# A nanobody interface with signal transduction protein TRAP

The target is signal transduction protein TRAP from Bacillales: MIKAVNTIRIKKGTADEIAEKFNKAKSVHTFDGFVLMEVLIKENTEEFDEIQVCTTWEDHASFEAWRESRATRKAHEAQNNPKDDKAESPILGTELTTYEVHVQHHPAG

The starting nanobody, numbered sequentially along its chain: QVQLQESGGGLVQAGGSLRLSCAASGSVISSNFFGWYRQAPGKQREFVAISEDSIAKYAGSVKGRFTISRDNAKNTVYLQMNSLEPEDTAVYYCNVDIFFFEYWGQGTQVTVSA

In silico complex, binder last:
């Protein structure tokens, strides 16, 4: 079981707005091997806001299959109708980190 | 704010090679899809190549001739273009998509003479 964490640095004051956009993203949970998605807003930030888009998968193969599907869709979308140019985006930087989920505890019954 | 700047275009004879570069002003290429697109005069912008981590996909017309790559330390992506043909003549754009936001460079002209 793996957890992929996308850490996104964004313009201060924009975290709630950006995190809310993930409420409309509904396709990832339909992929084989998907376990969980969480969007986290970091507390007590100074110069930047930070969110983490976290997805948990049964294995690396499931995660890679989802990424491969995204790459195919992006290639087709860009060829047919390029996305609108946006002059003002709050994104300042991103980093992806993957972790092995070694131990989990759940509520007892 | 993330900004992209292409370079490396120019005039080259058919059969020649060029290497395009795209420098990003933020640390954004290691975890996002970045791509190369091109637009010839009077035509729609078309897909050339896209990459994320170990994934790379190419348009059929350039597969085997073009290679997309990156240098995370320099926050720069590349397009190595070999065996160039006159049909490759276009303005080449780099792009990165970060979730709901897309960024485009200004473009660099590639002209391939017969």
């Amino acid at each position: 079981m793996i957890k992929a964490v996308n850490t996104i640095r964004i313009k201060k004051g924009t975290a709630d707005e950006i995190a809310e956009k993930f409420n409309k993203a509904k396709s990832v949970h339909t992929f084989d091997g998907f376990v969980l998605m969480e969007v986290l807003i970091k507390e007590n930030t100074e110069e930047f806001d930070e969110i983490q888009v976290c997805t948990t998968w049964e294995d690396h193969a499931s995660f890679e299959a989802w990424r491969e599907s995204r790459a195919t869709r992006k290639a087709h979308e860009a060829q047919n109708n390029p996305k609108d140019d946006k002059a003002e985006s709050p994104i300042l930087g991103t980093e992806l980190t993957t972790y092995e989920v070694h131990v989990q505890h759940h509520p007892a019954g | 704010q993330v900004q992209l700047q292409e370079s490396g275009g120019g005039l080259v004879q058919a059969g020649g090679s060029l290497r395009l570069s795209c420098a990003a002003s933020g640390s954004v290429i290691s975890s996002n899809f970045f791509g190369w697109y091109r637009q010839a005069p009077g035509k729609q912008r078309e897909f050339v190549a896209i990459s994320e981590d170990s994934i790379a996909k190419y348009a059929g017309s350039v597969k085997g001739r073009f290679t997309i790559s990156r240098d995370n330390a320099k926050n720069t992506v590349y397009l190595q273009m070999n065996s160039l043909e006159p049909e490759d003549t276009a303005v080449y754009y780099c792009n990165v998509d970060i979730f709901f936001f897309e960024y485009w460079g200004q473009g660099t002209q590639v002209t391939v003479s017969a």

Nothing here was measured, and all structures and effects on binding are a model's predictions.

## CDR1 between helix and strand

The first mutant has tyrosine in place of Phe33 and asparagine in place of Phe100, and predicted affinity is essentially unchanged. Tyr33 in CDR1 keeps its contacts with the target's helical Arg70 and Ala71, adds a hydrogen bond to Arg70 and reaches Lys74. In CDR3, Asn100 leaves target Lys21 and Phe22 to hydrogen-bond with Lys74. The polar gains may offset the lost aromatic contact. The starting design remains the incumbent, the best design so far.

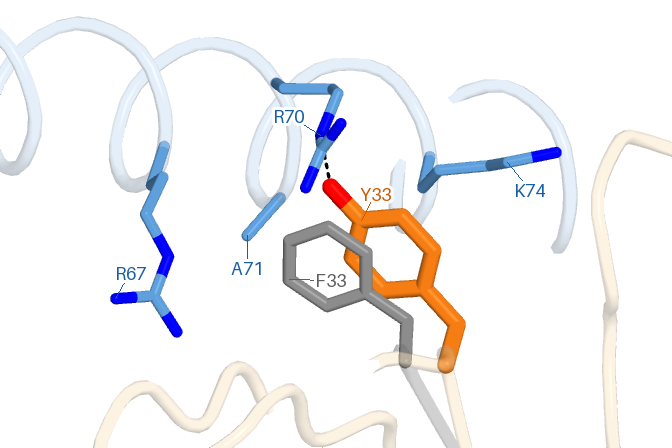
Tyrosine in place of Phe33 near Arg67, Arg70, Ala71 and Lys74, with the old side chain gray, the new one orange and target residues blue. Here and below, any dashes link polar atoms that lie close in one sampled model; the text counts only contacts that most of the models share.

With aspartate in place of Asn32, the nanobody is predicted to bind worse. Either side chain hydrogen-bonds to Thr94 on a target strand, so that contact does not explain the decline. A charge may be costlier to shield from water here than a neutral amide.

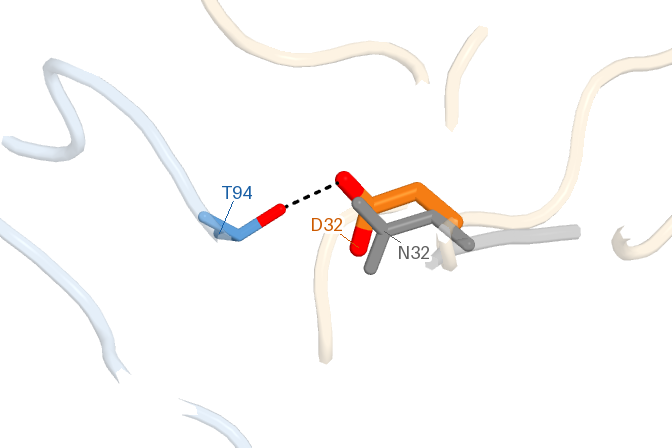
Aspartate in place of Asn32, beside target Thr94.

Threonine in place of Ser31, together with aspartate in place of Ile50, is expected to hurt greatly. The model no longer places the nanobody reliably. In the incumbent, Ser31 hydrogen-bonds to target Thr94 and touches Glu95 and Leu96, while Ile50 in CDR2 rests against target Lys74. Crowding at the strand or a charge replacing a hydrophobic contact could be responsible.

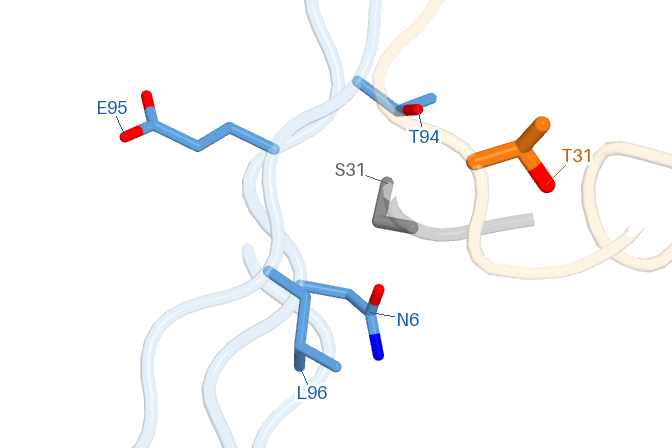
Threonine in place of Ser31, laid onto the earlier design's pose near target Asn6, Thr94, Glu95 and Leu96.

## CDR2 along the helix

A mutant with glutamine in place of Ile50 and tryptophan in place of Lys57 underperforms badly in silico. It too lacks a dependable binding geometry. The original Lys57 forms a salt bridge with target Glu68, lies along Ala71 and Thr72, and hydrogen-bonds to Thr72. Tryptophan cannot supply that charge, and glutamine makes the neighboring position 50 more polar.

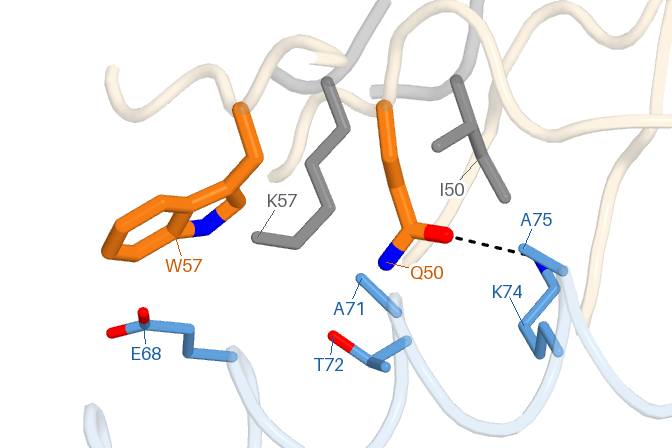
Tryptophan in place of Lys57 and glutamine in place of Ile50, with target Glu68, Ala71, Thr72, Lys74 and Ala75.

Tryptophan in place of Lys57, on its own, ranks lower than the incumbent. The placement is again uncertain, which suggests that a slender, positive side chain opposite target Glu68 helps to anchor the nanobody. The steeper fall of the double mutant implies that glutamine at position 50 adds its own cost.

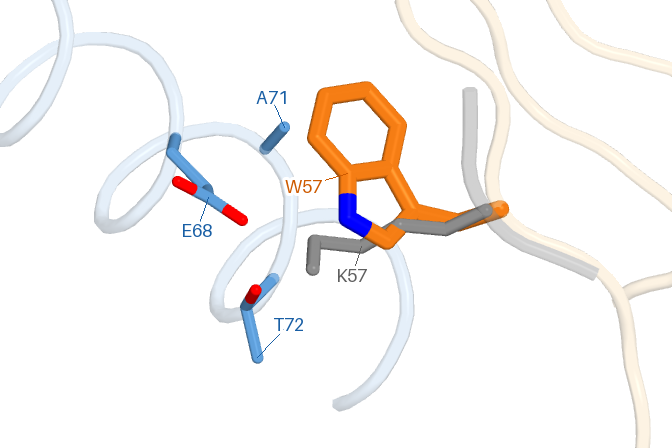
Tryptophan in place of Lys57, near target Glu68, Ala71 and Thr72.

## The edge of the strand

Glutamine in place of Ser27 makes no appreciable difference in silico. This CDR1 residue hydrogen-bonds to target Thr94 from backbone to backbone, and the longer side chain leaves that bond intact.

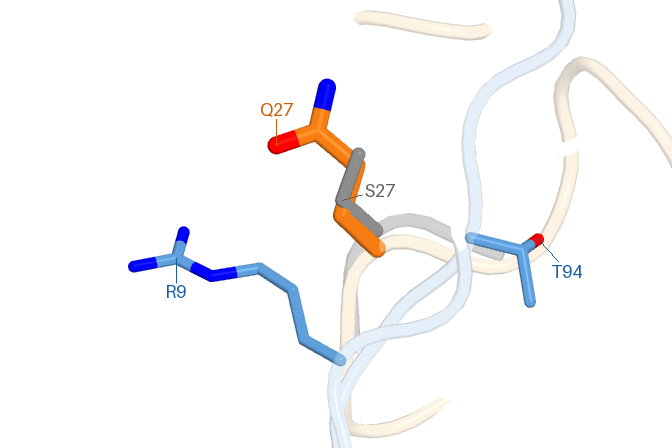
Glutamine in place of Ser27, with target Arg9 and Thr94.

Predicted affinity holds steady with asparagine in place of both Ser31 and Asp97. Asn31 still touches target Leu96 but loses the hydrogen bond to Thr94 and the contact with Glu95. In CDR3, Asn97 stays against target Lys74 without the salt bridge. Apparently neither polar interaction is indispensable, and the starting design is still the incumbent.

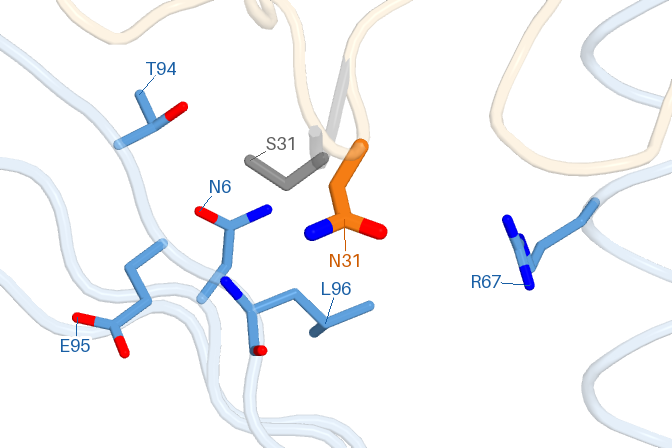
Asparagine in place of Ser31, among target Asn6, Arg67, Thr94, Glu95 and Leu96.

The next mutant has serine in place of Gly26, glycine in place of Ser31 and asparagine in place of Asp97, and it is predicted to bind better. Where Gly26 only brushed target Leu92, Ser26 hydrogen-bonds to its backbone. Gly31 gives up the bond to target Thr94 and just grazes Asn6 and Leu96, while Asn97 hydrogen-bonds to target Lys74. Since Asn97 also appeared in the previous mutant, the CDR1 substitutions probably make the difference, although neither is isolated. All three enter the new incumbent.

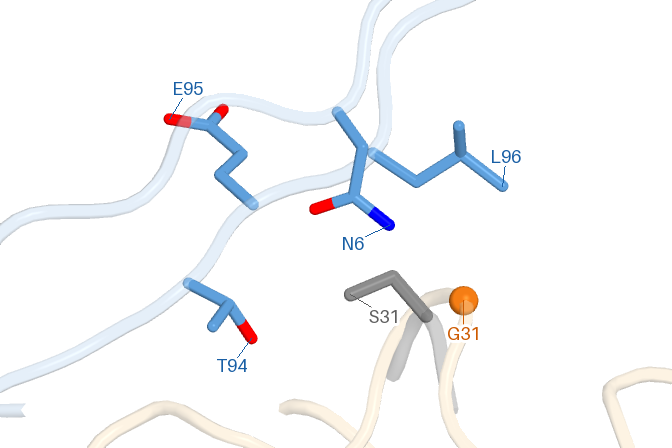
Glycine in place of Ser31, near target Asn6, Thr94, Glu95 and Leu96.

With lysine in place of Ser27, glutamate in place of Gly31 and tyrosine in place of Asn97, predicted affinity falls sharply. Lys27 preserves the backbone bond to target Thr94. Glu31 puts a charged side chain against hydrophobic target Leu96, and Tyr97 touches target Lys74 without the hydrogen bond. These last two are plausible causes, but their effects cannot be separated.

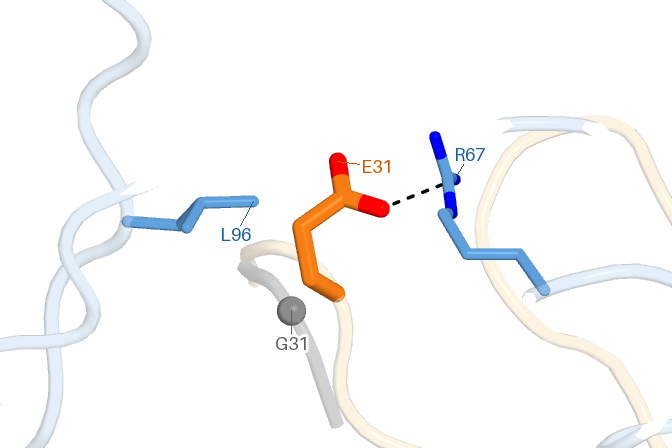
Glutamate in place of Gly31, with target Arg67 and Leu96.

Leucine in place of Asn32, paired with tyrosine in place of Phe101, ranks level with the incumbent. Leu32 cannot hydrogen-bond to target Thr94 and makes only glancing contact. Tyr101 in CDR3 keeps its ring against the target's loop at Ser89, Pro90 and Ile91, but loses Ile18. Either both substitutions are tolerated or their effects cancel.

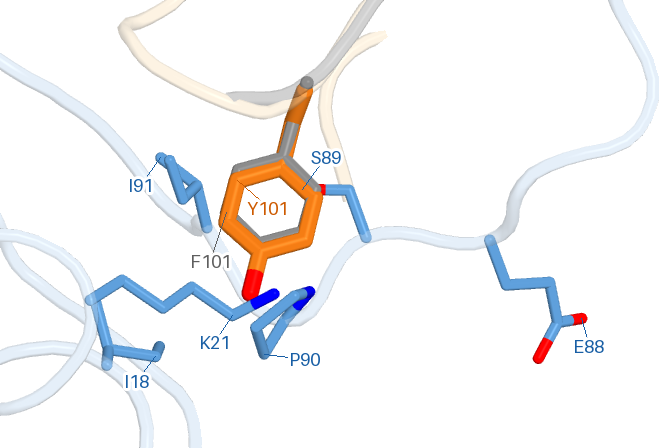
Tyrosine in place of Phe101, near target Ile18, Lys21 and Glu88 through Ile91.

Threonine in place of Ser27 is expected neither to help nor to hurt. As with glutamine, the backbone bond to target Thr94 survives, further evidence that the main chain does the work here.

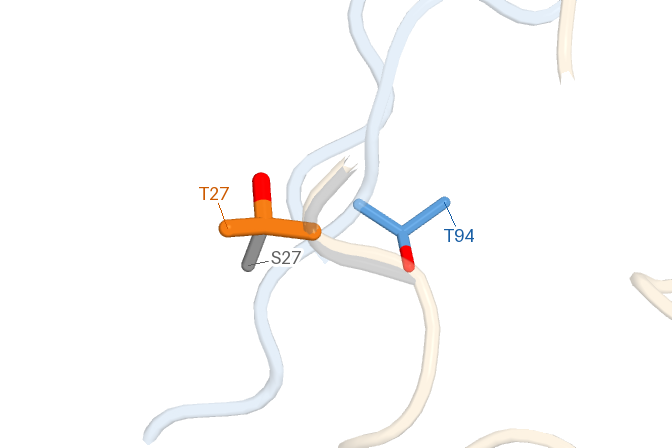
Threonine in place of Ser27, beside target Thr94.

## Aromatic side chains at the loop and helix

A mutant with tyrosine in place of Phe101 and phenylalanine in place of Tyr103 outperforms the incumbent in silico. Tyr101 again lies against target Ser89, Pro90 and Ile91 and loses Ile18. Phe103 still touches target Ser89 but no longer hydrogen-bonds to it. These contacts offer no obvious reason for the gain. Tyr101 brought no net benefit alongside Leu32, so Phe103 or the pairing may matter. Both substitutions are carried forward.

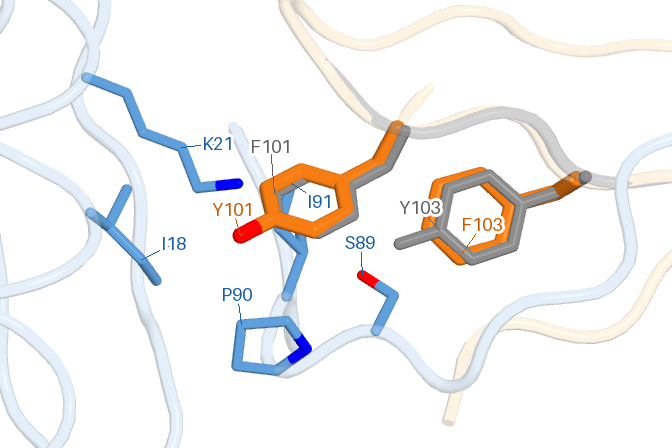
Tyrosine in place of Phe101 and phenylalanine in place of Tyr103, with target Ile18, Lys21, Ser89, Pro90 and Ile91.

Tryptophan in place of Glu52 raises predicted affinity greatly. The glutamate in CDR2 formed salt bridges with target Arg67 and Arg70, whereas the indole ring lies across Arg67, Glu68 and Ala71. Exposed salt bridges compete with water, and covering alanine and the hydrocarbon stems of charged residues is probably worth more. CDR1 also adjusts: Ser30 gains hydrogen bonds to target Thr94 and Leu96, while Ser26 loses its bond to Leu92. This mutant becomes the incumbent.

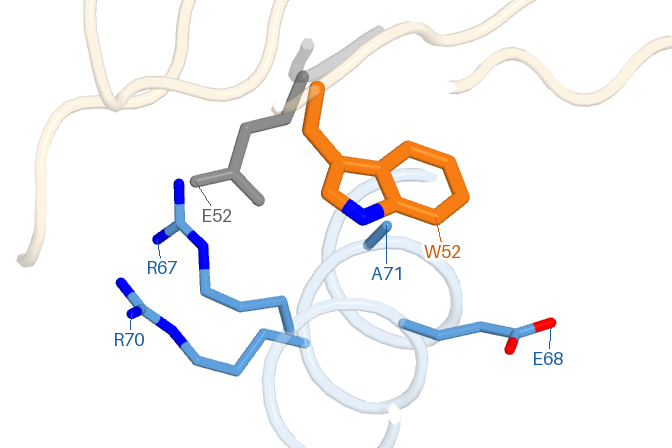
Tryptophan in place of Glu52, against target Arg67, Glu68, Arg70 and Ala71.

## CDR3 at the loop and hydrophobic patch

Aspartate in place of Glu102 is predicted to bind far worse. Glu102 lies against target Lys83, hydrogen-bonds to its backbone and uses its own backbone to bond with Asp85. Asp102 keeps no lasting contact with the target, and the nanobody's Ser30 bonds disappear too. The charge is the same, so the missing methylene group probably leaves the carboxylate short of the loop.

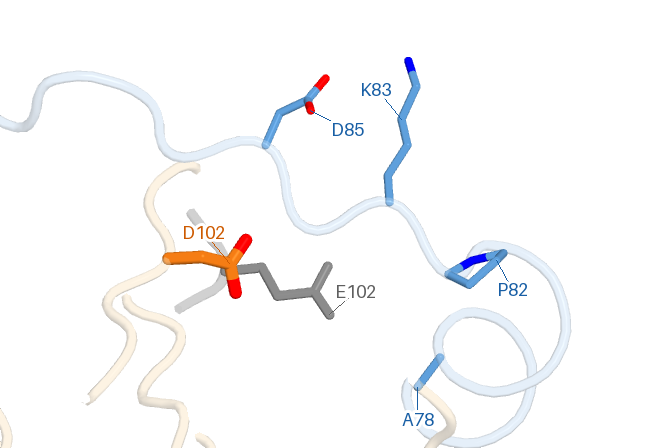
Aspartate in place of Glu102, near target Ala78, Pro82, Lys83 and Asp85.

Combining isoleucine in place of Asn32, glutamate in place of Asp53 and isoleucine in place of Phe99 ranks much lower. Ile32 touches target Thr94 without a hydrogen bond, and Glu53 touches target Arg67 without a salt bridge. Phe99 spanned the target's Asn6, Ile8, Phe22 and Val53. The smaller Ile99 keeps Ile8 and Phe22 and reaches Ile91, but loses Asn6, Val53 and a backbone bond to Lys74. Poorer filling of this largely hydrophobic patch is a likely cause, though not an isolated one.

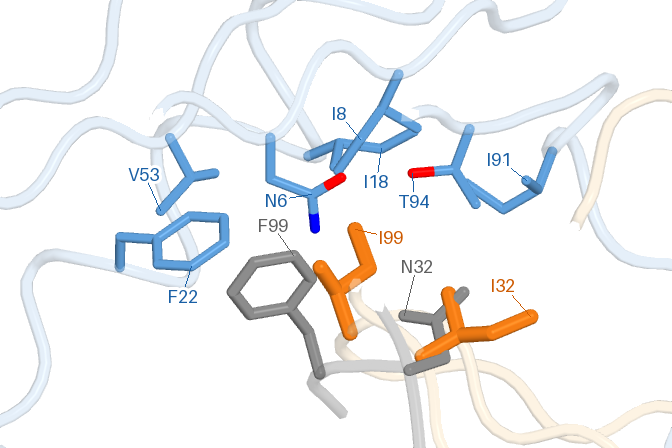
Isoleucine in place of both Phe99 and Asn32, with target Asn6, Ile8, Ile18, Phe22, Val53, Ile91 and Thr94.

## CDR1 and the start of CDR3

Threonine in place of Ser27, aspartate in place of Asn32 and proline in place of Phe33 are together expected to hurt. Positions 27 and 32 keep their bonds to target Thr94. Pro33 retains target Arg70 and Ala71 but loses Arg67, and the nanobody's Ser30 bonds vanish. Thr27 was neutral by itself and Asp32 unfavorable, so aspartate may account for the decline, perhaps aided by proline's restricted backbone.

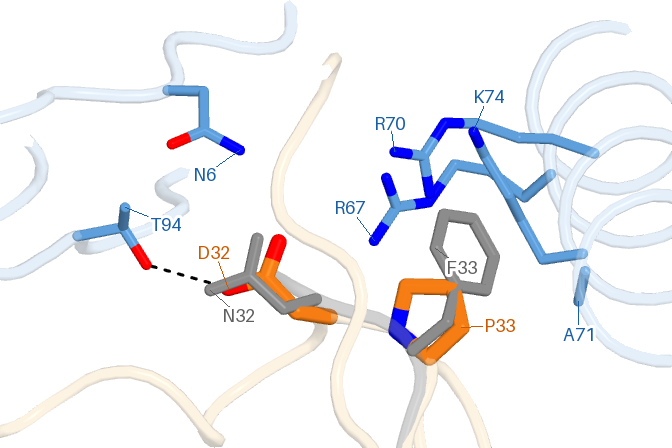
Proline in place of Phe33 and aspartate in place of Asn32, near target Asn6, Arg67, Arg70, Ala71, Lys74 and Thr94.

Glycine in place of Ser30 leaves predicted affinity about where it was. The backbone bond to target Thr94 remains, while the hydroxyl's bond to the Leu96 backbone goes. That side-chain bond seems to contribute little, and the incumbent keeps serine.

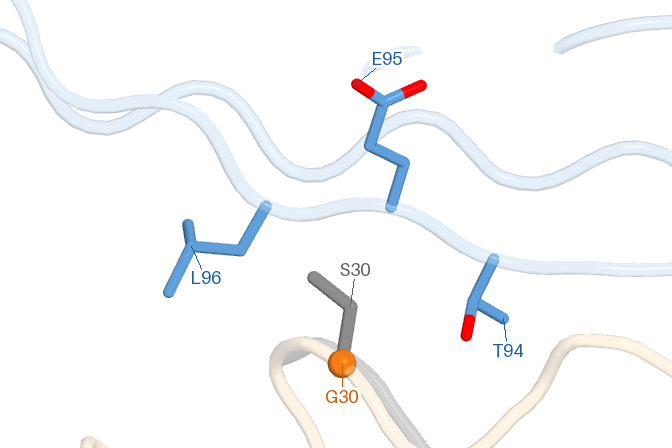
Glycine in place of Ser30, beside target Thr94, Glu95 and Leu96.

A mutant with leucine in place of Ile29, aspartate in place of Asn97 and leucine in place of Ile98 underperforms by a wide margin in silico. Leu29 loses a faint contact with target Thr94, Asp97 forms salt bridges with target Arg70 and Lys74, and Leu98 still meets target Ile91 and Thr94. The whole nanobody shifts, however, breaking its hydrogen bonds from Ser30 to the strand and from Phe47 to target Gln79. Altered side-chain branching may reshape the loops, and the new salt bridges do not compensate.

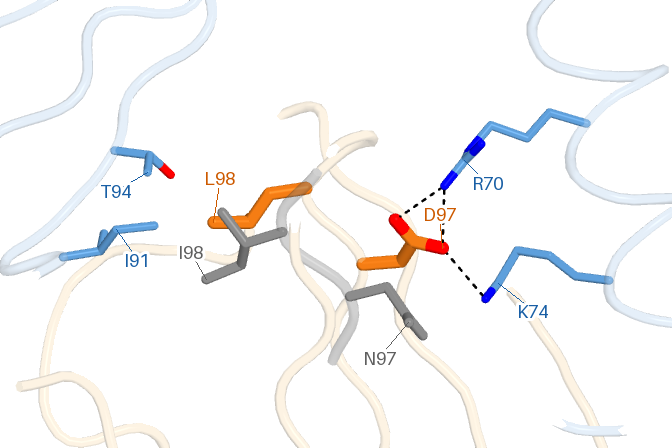
Leucine in place of Ile98 and aspartate in place of Asn97, with target Arg70, Lys74, Ile91 and Thr94.

## The interface as a whole

The best design overall carries Ser26, Gly31, Trp52, Asn97, Tyr101 and Phe103. It has a confidently modelled interface and is predicted to bind far better than the start.

Its sequence is: QVQLQESGGGLVQAGGSLRLSCAASSSVISGNFFGWYRQAPGKQREFVAISWDSIAKYAGSVKGRFTISRDNAKNTVYLQMNSLEPEDTAVYYCNVNIFFYEFWGQGTQVTVSA

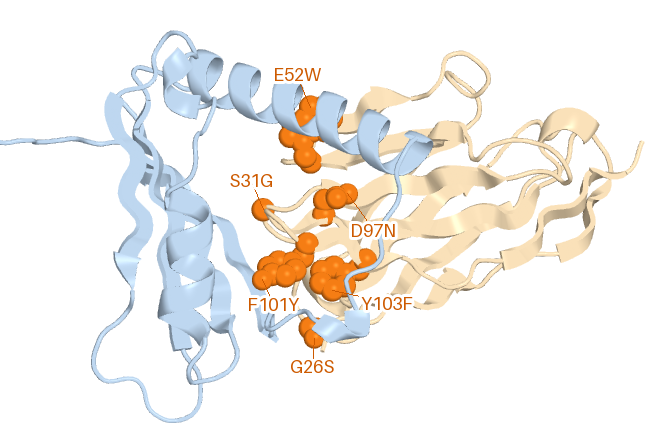
The whole final complex, with the target pale blue, the binder pale orange and side chains that differ from the start as orange spheres.

On the target's helix, the predictions favor a broad aromatic ring at binder position 52, covering Arg67, Glu68 and Ala71, and lysine at 57, opposite Glu68. Single substitutions support both choices. Evidence from combined substitutions also favors hydrophobic isoleucine at 50, an aromatic ring at 33, aspartate at 53 and asparagine at 97.

In CDR3, the predictions favor the full reach of glutamate at 102 toward target Lys83. Less directly, they favor Phe99 in the patch around target Ile8, Phe22 and Val53, isoleucine at 98, and Tyr101 with Phe103 along the target's loop. Beside the Thr94 strand, CDR1 relies largely on its backbone, so positions 27 and 30 allow some variation, while Ser26 with Gly31 and an uncharged residue at 32 are favored.

The substitutions to avoid, on these predictions, are aspartate at 32 or 102 and tryptophan at 57, and probably polar residues at 50, glutamate at 31 and a smaller side chain at 99. Extra salt bridges are a poor guide here, and the modelled target seems more sensitive to how well side chains cover and reach its surface.